# A helical minibinder against UbiT

A single tryptophan sits among the leucines, prolines and phenylalanines of this largely nonpolar site on UbiT, an accessory factor in ubiquinone biosynthesis. None of these binders was made or assayed, so all structures and binding effects are predictions.

Target sequence: MTFTGMLFPLLRRLPEAPPGQALALALNLVRQRLWPDEDFGWLQARRIRFEVADLGRGVTVGFAGGRFRGEAPPADVTFAASFADYWAIARRDADPDTLFFQRRLTISGDTELGLQLKNLLDATDWAPLLALLPAPLRPAAV

Starting binder, 65 residues: SILARIFFRAYGIYYRFKEKNKDGGDEKIKQKAAKFFLIAVIAVMSGDEKVAEEYTEKLLEVYNQ

Structure prediction before any mutation:
Amino acid sequence: MTFTGMLFPLLRRLPEAPPGQALALALNLVRQRLWPDEDFGWLQARRIRFEVADLGRGVTVGFAGGRFRGEAPPADVTFAASFADYWAIARRDADPDTLFFQRRLTISGDTELGLQLKNLLDATDWAPLLALLPAPLRPAAV
Amino acid sequence: SILARIFFRAYGIYYRFKEKNKDGGDEKIKQKAAKFFLIAVIAVMSGDEKVAEEYTEKLLEVYNQ
Repeated sequence: MTFTGMLFPLLRRLPEAPPGQALALALNLVRQRLWPDEDFGWLQARRIRFEVADLGRGVTVGFAGGRFRGEAPPADVTFAASFADYWAIARRDADPDTLFFQRRLTISGDTELGLQLKNLLDATDWAPLLALLPAPLRPAAV
Repeated sequence: SILARIFFRAYGIYYRFKEKNKDGGDEKIKQKAAKFFLIAVIAVMSGDEKVAEEYTEKLLEVYNQ
């Protein structure tokens, strides 16, 4: 058991909107570096939920007006994984396809949208987002 | 625990920041607050008390601007 398993019972009572809004702002800040050739027309007015499975809580984001926004559930598609698995994806220690095959990343709801998103995430280099973090939190170079 | 207290403090500051700025505000300041809050949250979830406390204090500084 990790310290995160000890913290999460207390965290389950907090609203999801503040972290979701914060994530949306961070994505907008680095969007051009993450996805220079993507206009996200196919995502317009859709909601995506990223649930942290070990917590049963998550964040919901959407895309409207040319930018990411914090949204409320319900979502058109929901991804679920542990925090550690999301973090491993971001650090390139795991890829979404491997985790999906192992049942550690699940997709529910609009399956076609979910697969399109998974393909985008598979191709995403998260380094620009991770560069927002201070050195102690960034993965070591490999 | 100390990490839980840091998290609730950071969350409380960010929640009040959002209420204070819900009708507008400087976009650069909103981005800074969101960044510091996310860093504090990730630090808590990674077990890094020093970074979590440091970025909670930075968030408080933004709130007090």

The binder's first helix lay along target F3 to A22, its second reached from target A22 to W87 and L137, and its third met target P134 to L137. Each step mutated the parent sequence, meaning the best design up to that point.

## Step 1: A34I

With A34I in the binder, predicted binding went down sharply. Binder A34, in helix 2, had rested against target A22 and L25, and the variant could not be placed reliably. A branched side chain probably needed more room than these closely apposed helices allowed.

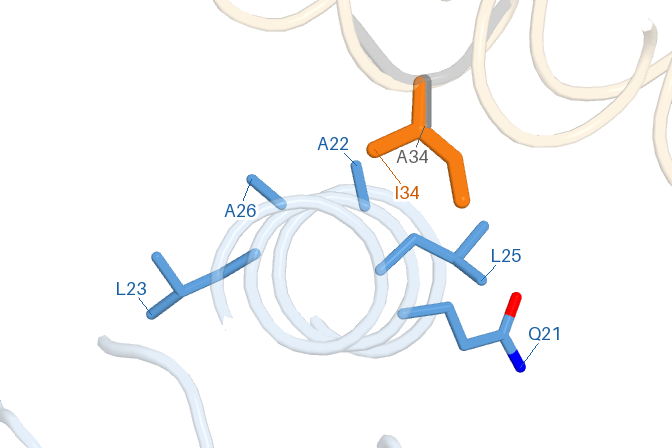
A34I overlaid on the parent pose near target A22 and L25, with the old side chain gray, the new one orange and target residues blue. Only one of the repeated predictions is pictured each time, with dashes for its possible hydrogen bonds; the text follows the consensus of the predictions, so the two can differ.

## Step 2: Y11R + A34L

Y11R + A34L left predicted binding far below the parent sequence. In helix 1, binder Y11 had contacted target L14, P15, P18 and P19 and hydrogen-bonded to the P15 backbone. No dependable pose emerged. Trading that ring for a charge, crowding binder position 34, or both could explain the loss.

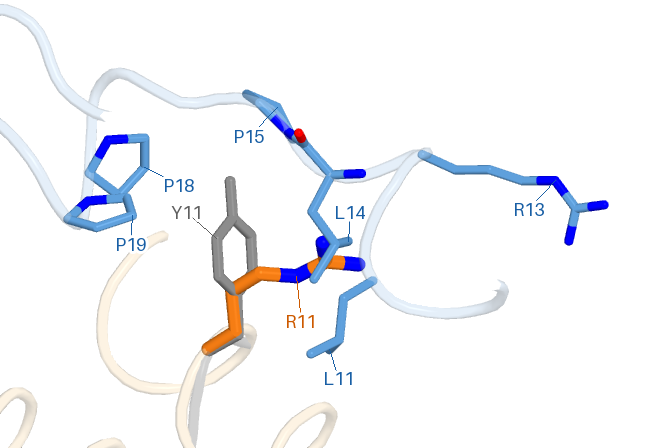
Y11R overlaid on the parent pose near target L14, P15, P18 and P19.

## Step 3: G47V

The interaction made by the G47V variant was predicted to lose strength. Binder G47, in a loop, had no consistent target contact, and the variant's placement was uncertain, so contacts did not explain the result. The turn may need a backbone shape that glycine adopts more easily than valine.

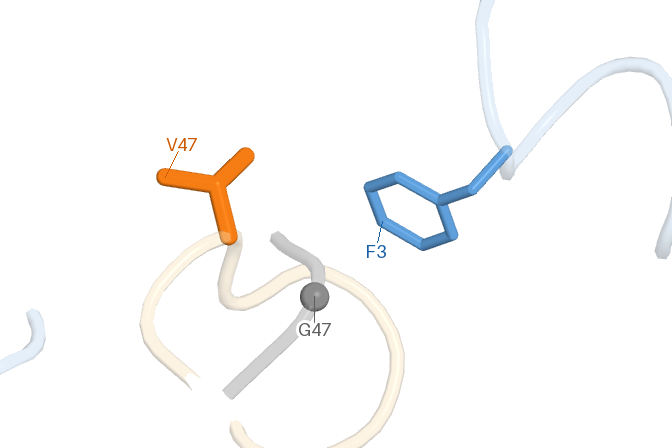
G47V overlaid on the parent pose, with target F3.

## Step 4: A34K

Making A34K sent computed binding steeply down. Binder A34's fit against target A22 and L25 gave way to an unresolved pose. Lysine is flexible, but it likely brought excess bulk, as well as charge, to a tight nonpolar contact.

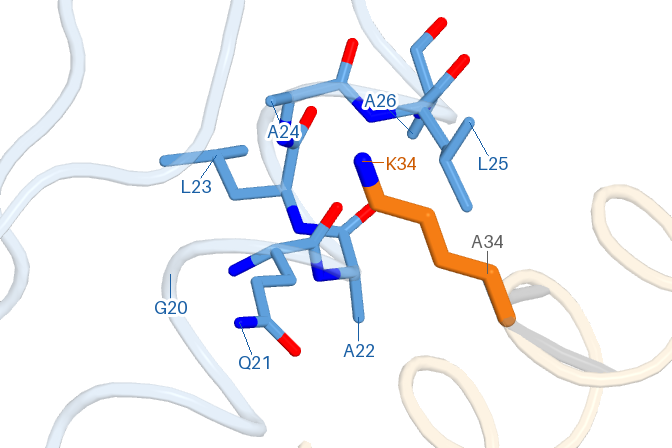
A34K overlaid on the parent pose near target A22, L25 and A26.

## Step 5: Y55M

Y55M put predicted binding below the parent sequence. Binder Y55, in helix 3, had leaned on target P134, whereas the variant had no well-defined pose. Aromatic faces stack well on proline, and flexible methionine was probably a poorer match.

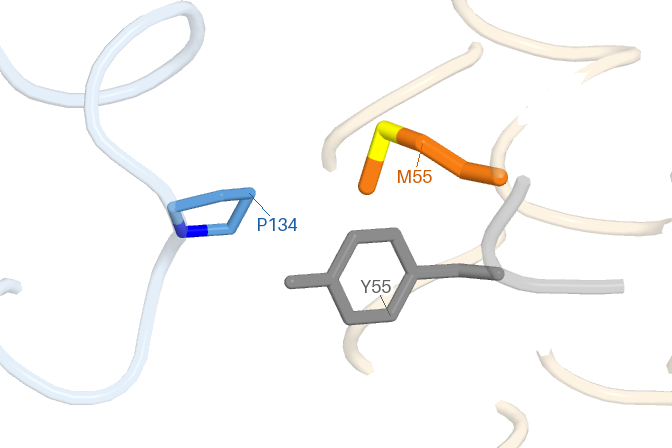
Y55M overlaid on the parent pose beside target P134.

## Step 6: I39T + M45P

The modelled interaction of the I39T + M45P variant lost strength. In helix 2, binder I39 had touched target L133 and P134, and binder M45 had met target F83. The variant's position was uncertain. Proline disrupts helical hydrogen bonding, a plausible cause, but neither mutation was tried alone.

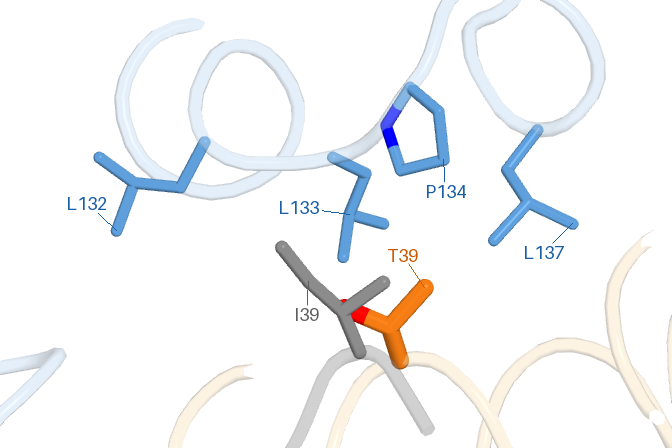
I39T with target L132, L133, P134 and L137.

## Step 7: A34L + V51F

With A34L + V51F, expected binding fell a long way. Binder A34 had fitted against target A22 and L25, and binder V51, in helix 3, against target P136 and L137. Enlarging both left no trustworthy pose. The result was consistent with crowding at position 34 and left phenylalanine's own effect unknown.

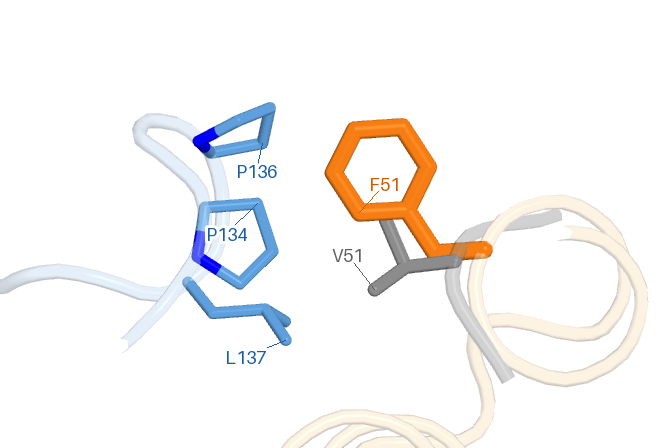
V51F with target P134, P136 and L137.

## Step 8: S46L

S46L raised predicted binding above the parent sequence and was carried forward. Binder S46, at the end of helix 2, had only grazed target L137, while leucine reached target F83 and W87. Covering these aromatic rings with a nonpolar side chain probably supplied the gain.

Elsewhere, binder K18 picked up target P18, and target L137 exchanged its contact with binder I42 for one with binder D48.

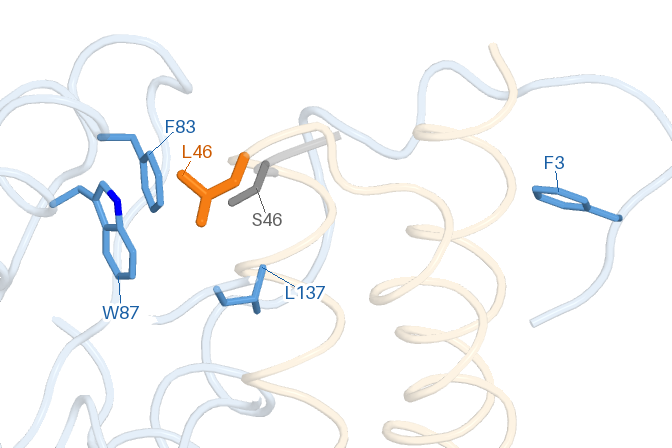
S46L with target F3, F83, W87 and L137.

## Step 9: K35A + A43V

The interaction of the K35A + A43V variant was computed to be much weaker. In helix 2, binder K35 had lain against target L132 and binder A43 against target L137. The variant found no convincing placement. Lost packing at 35 and crowding at 43 were both possible and could not be separated.

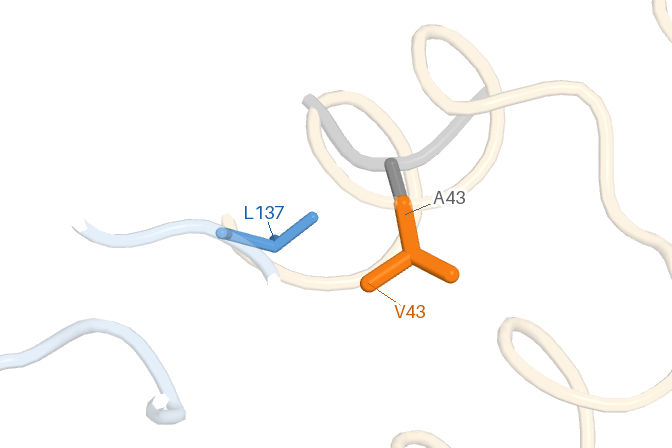
A43V overlaid on the parent pose beside target L137.

## Step 10: Y14W

Y14W left predicted binding about flat and was not kept. Like the tyrosine in helix 1, tryptophan covered target P18 and A22, and it added a hydrogen bond to the P18 backbone. Binder Y11 also gained target P19, and binder M45 gained target F3. The extra contacts brought no clear benefit, suggesting that either ring served here.

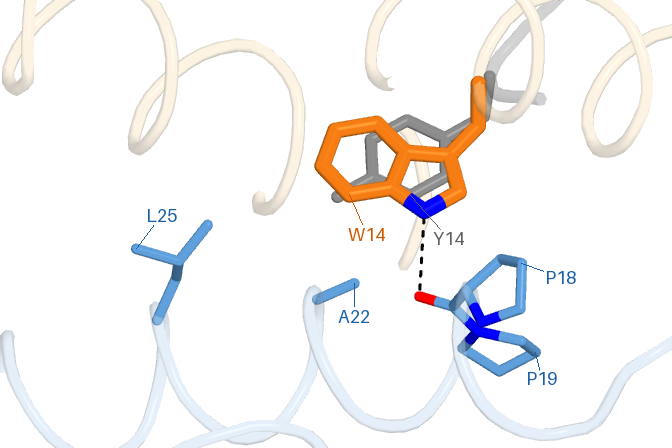
Y14W with target P18, P19, A22 and L25.

## Step 11: A34S

When A34S was introduced, modelled binding went down. Serine still touched target A22 and L25, but binder K18 lost target P18 and binder L38 lost target A22. The penalty was smaller than with bulky replacements, suggesting that serine fitted but its hydroxyl suited the nonpolar surroundings poorly.

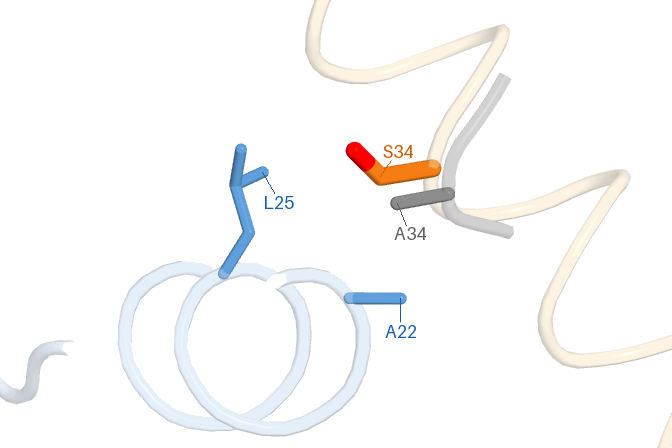
A34S with target A22 and L25.

## Step 12: I42K

The I42K variant's predicted interaction lost a great deal of strength. Binder I42, in helix 2, had sat against target W87, and with lysine no reliable pose remained. Burying a charge between that tryptophan and nearby leucines was probably too costly.

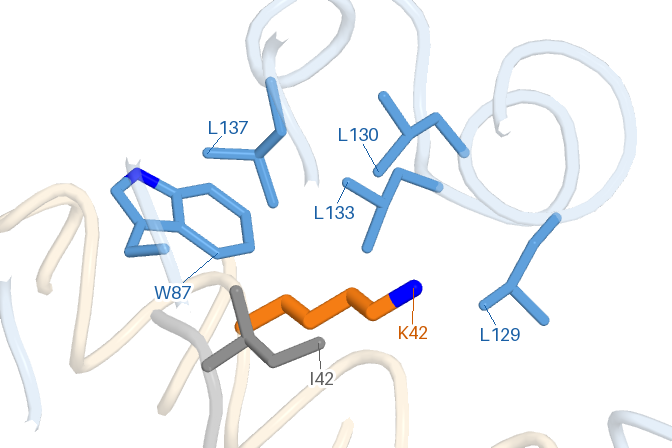
I42K with target W87, L129, L130, L133 and L137.

## Step 13: K18Y

With K18Y, predicted binding went up sharply, and the variant became the parent sequence. Binder K18, in helix 1, had contacted target P18 and Q21 and hydrogen-bonded to Q21. Tyrosine gave up that bond but kept both neighbours and added target A17, its broad ring probably covering the patch better.

Nearby, binder Y14 gained a hydrogen bond to target Q21, binder Y15 reached target P15, and binder Y11 traded target P18 for P19.

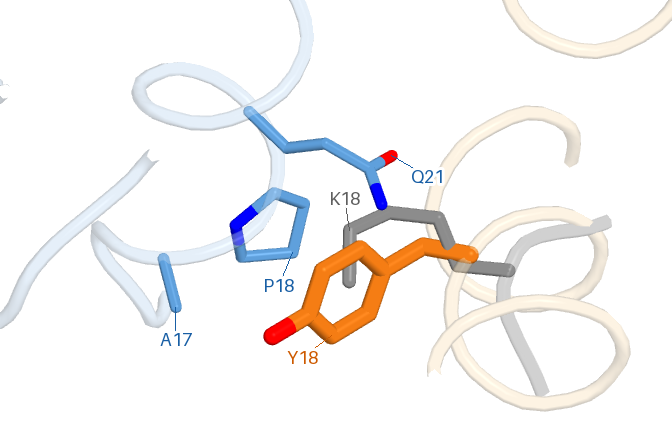
K18Y with target A17, P18 and Q21.

## Step 14: Y15L

Y15L held computed binding roughly level and was not adopted. Binder Y15, in helix 1, had spanned target P15 and P18, while leucine touched only P15. The lost contact appeared dispensable, perhaps because binder Y14 and Y18 also covered target P18.

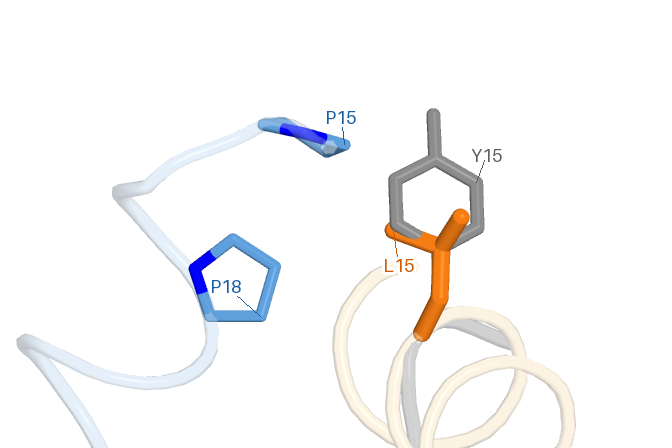
Y15L with target P15 and P18.

## Step 15: D48H

The interaction made by the D48H variant kept about the same predicted strength, so the parent sequence stood. Aspartate and histidine at this binder loop position both rested on target L137. That contact apparently did not depend on a negative charge.

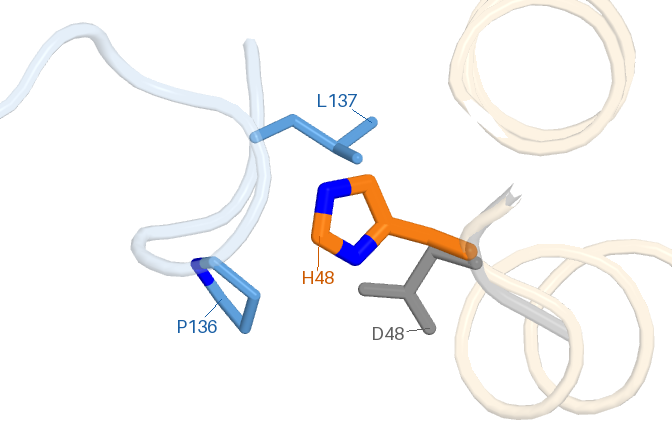
D48H with target P136 and L137.

## Step 16: F37V

Making F37V lowered expected binding. Binder F37, in helix 2, had covered target P19 and A22, whereas valine only brushed A22. The shorter side chain seemed unable to bridge the distance to the proline.

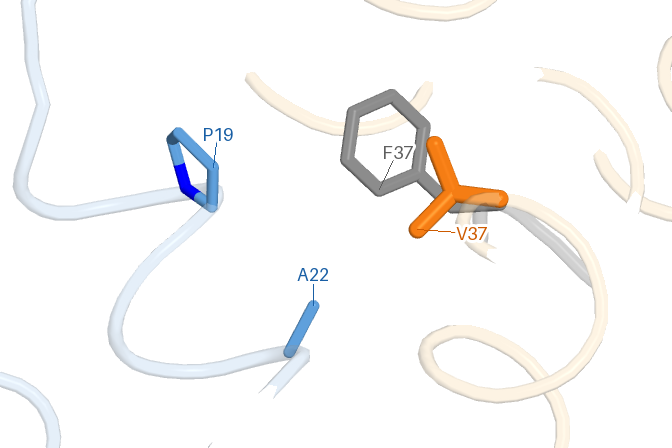
F37V with target P19 and A22.

## Step 17: I39V + D48Q

I39V + D48Q left modelled binding about even with the parent sequence, and neither was kept. Binder I39 had contacted target P134, and valine met both L133 and P134. Glutamine preserved the binder loop's contact with target L137. Both positions appeared tolerant, although offsetting effects could not be excluded.

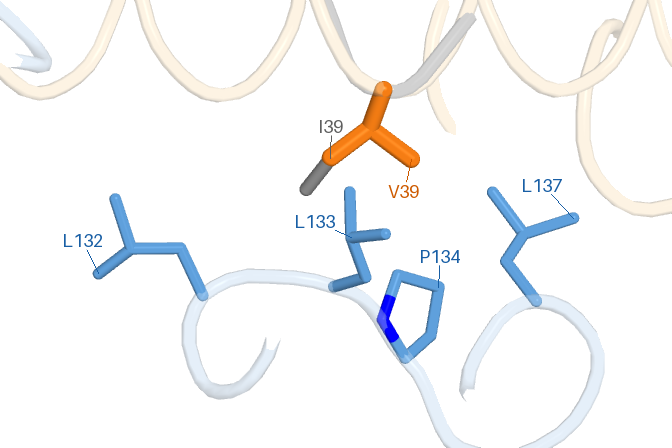
I39V with target L132, L133, P134 and L137.

## Step 18: Y11V + Y14V

The Y11V + Y14V variant's interaction was predicted to weaken greatly. Binder Y11 had engaged target L14, P15 and P19, with a hydrogen bond to the P15 backbone, but valine made no lasting contact. Binder position 14 retained target P18 while losing A22 and the hydrogen bond to Q21.

The pose also shifted. Binder F7 left target L11 and L14 for W87, and binder F8 lost target L10. Binder A4 and R5 met target W87 and F3, respectively. The two tyrosines may together have held helix 1 in register, though their shares were not separated.

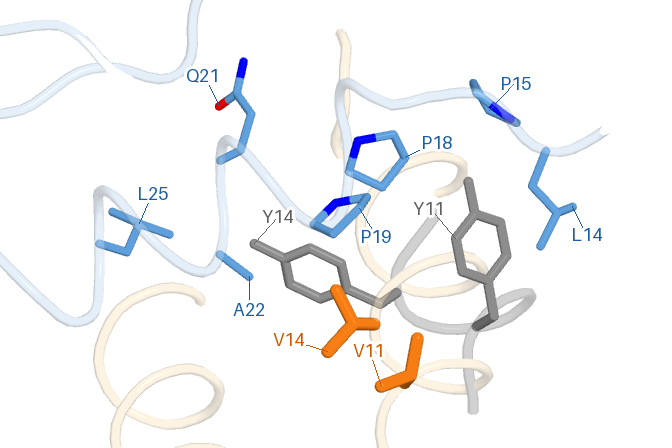
Y11V + Y14V with target L14, P15, P18, P19, Q21 and A22.

## Step 19: K35V + I39T

With K35V + I39T, predicted binding went up, and both were carried forward. In this parent sequence, binder K35 only skimmed target L132, whereas valine settled against it. Threonine kept binder I39's contact with target P134 and added L133. Binder Q31 also gained target L29, and binder I42 gained target L133.

Compact branched side chains may have seated helix 2 better against these leucines, but neither mutation could be credited alone. Threonine's presence here made M45P the likelier cause of the loss in step 6.

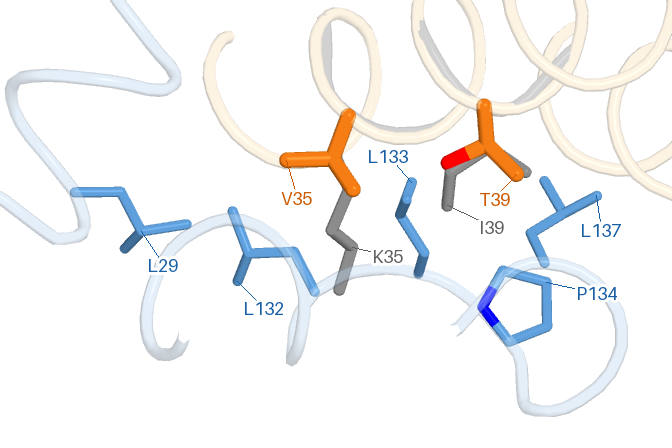
K35V + I39T with target L29, L132, L133 and P134.

## The best design

Final sequence: SILARIFFRAYGIYYRFYEKNKDGGDEKIKQKAAVFFLTAVIAVMLGDEKVAEEYTEKLLEVYNQ

This design carried K18Y + K35V + I39T + S46L. Its predicted binding was far better than that of the start, and its interface was modelled with confidence. The contacts were mostly nonpolar, supplemented by binder Y11's hydrogen bond to the target P15 backbone and a salt bridge from binder E27 to target R67.

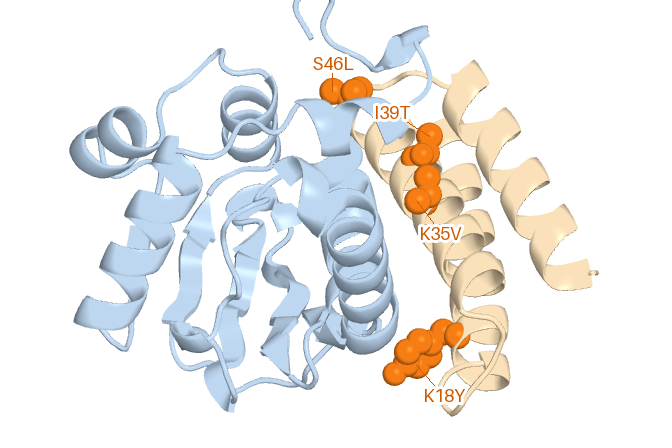
The final complex, with the target pale blue, the binder pale orange and the side chains changed from the start as orange spheres.

## What this target wants from a binder

Along target P15 to A22, the predictions favored aromatic side chains: tyrosine at binder positions 11 and 18, tyrosine or tryptophan at 14, and phenylalanine at 37. Target P134 likewise preferred tyrosine to methionine at binder 55. Around target F83 and W87, they favored nonpolar bulk, supplied by binder I42 and L46 alongside M45.

At binder 34, facing target A22 and L25, alanine outranked every larger or more polar replacement tried. Binder V35 and T39 were favored as a pair against target L132 to P134, while binder positions 15 and 48 tolerated change.

The predictions argued against bulk at binder 34, a positive charge at 42, valine in place of loop G47, and shrinking F37 or the Y11 and Y14 pair to valine. Proline at binder 45 and valine at 43 also warranted caution, though each was seen only alongside another mutation.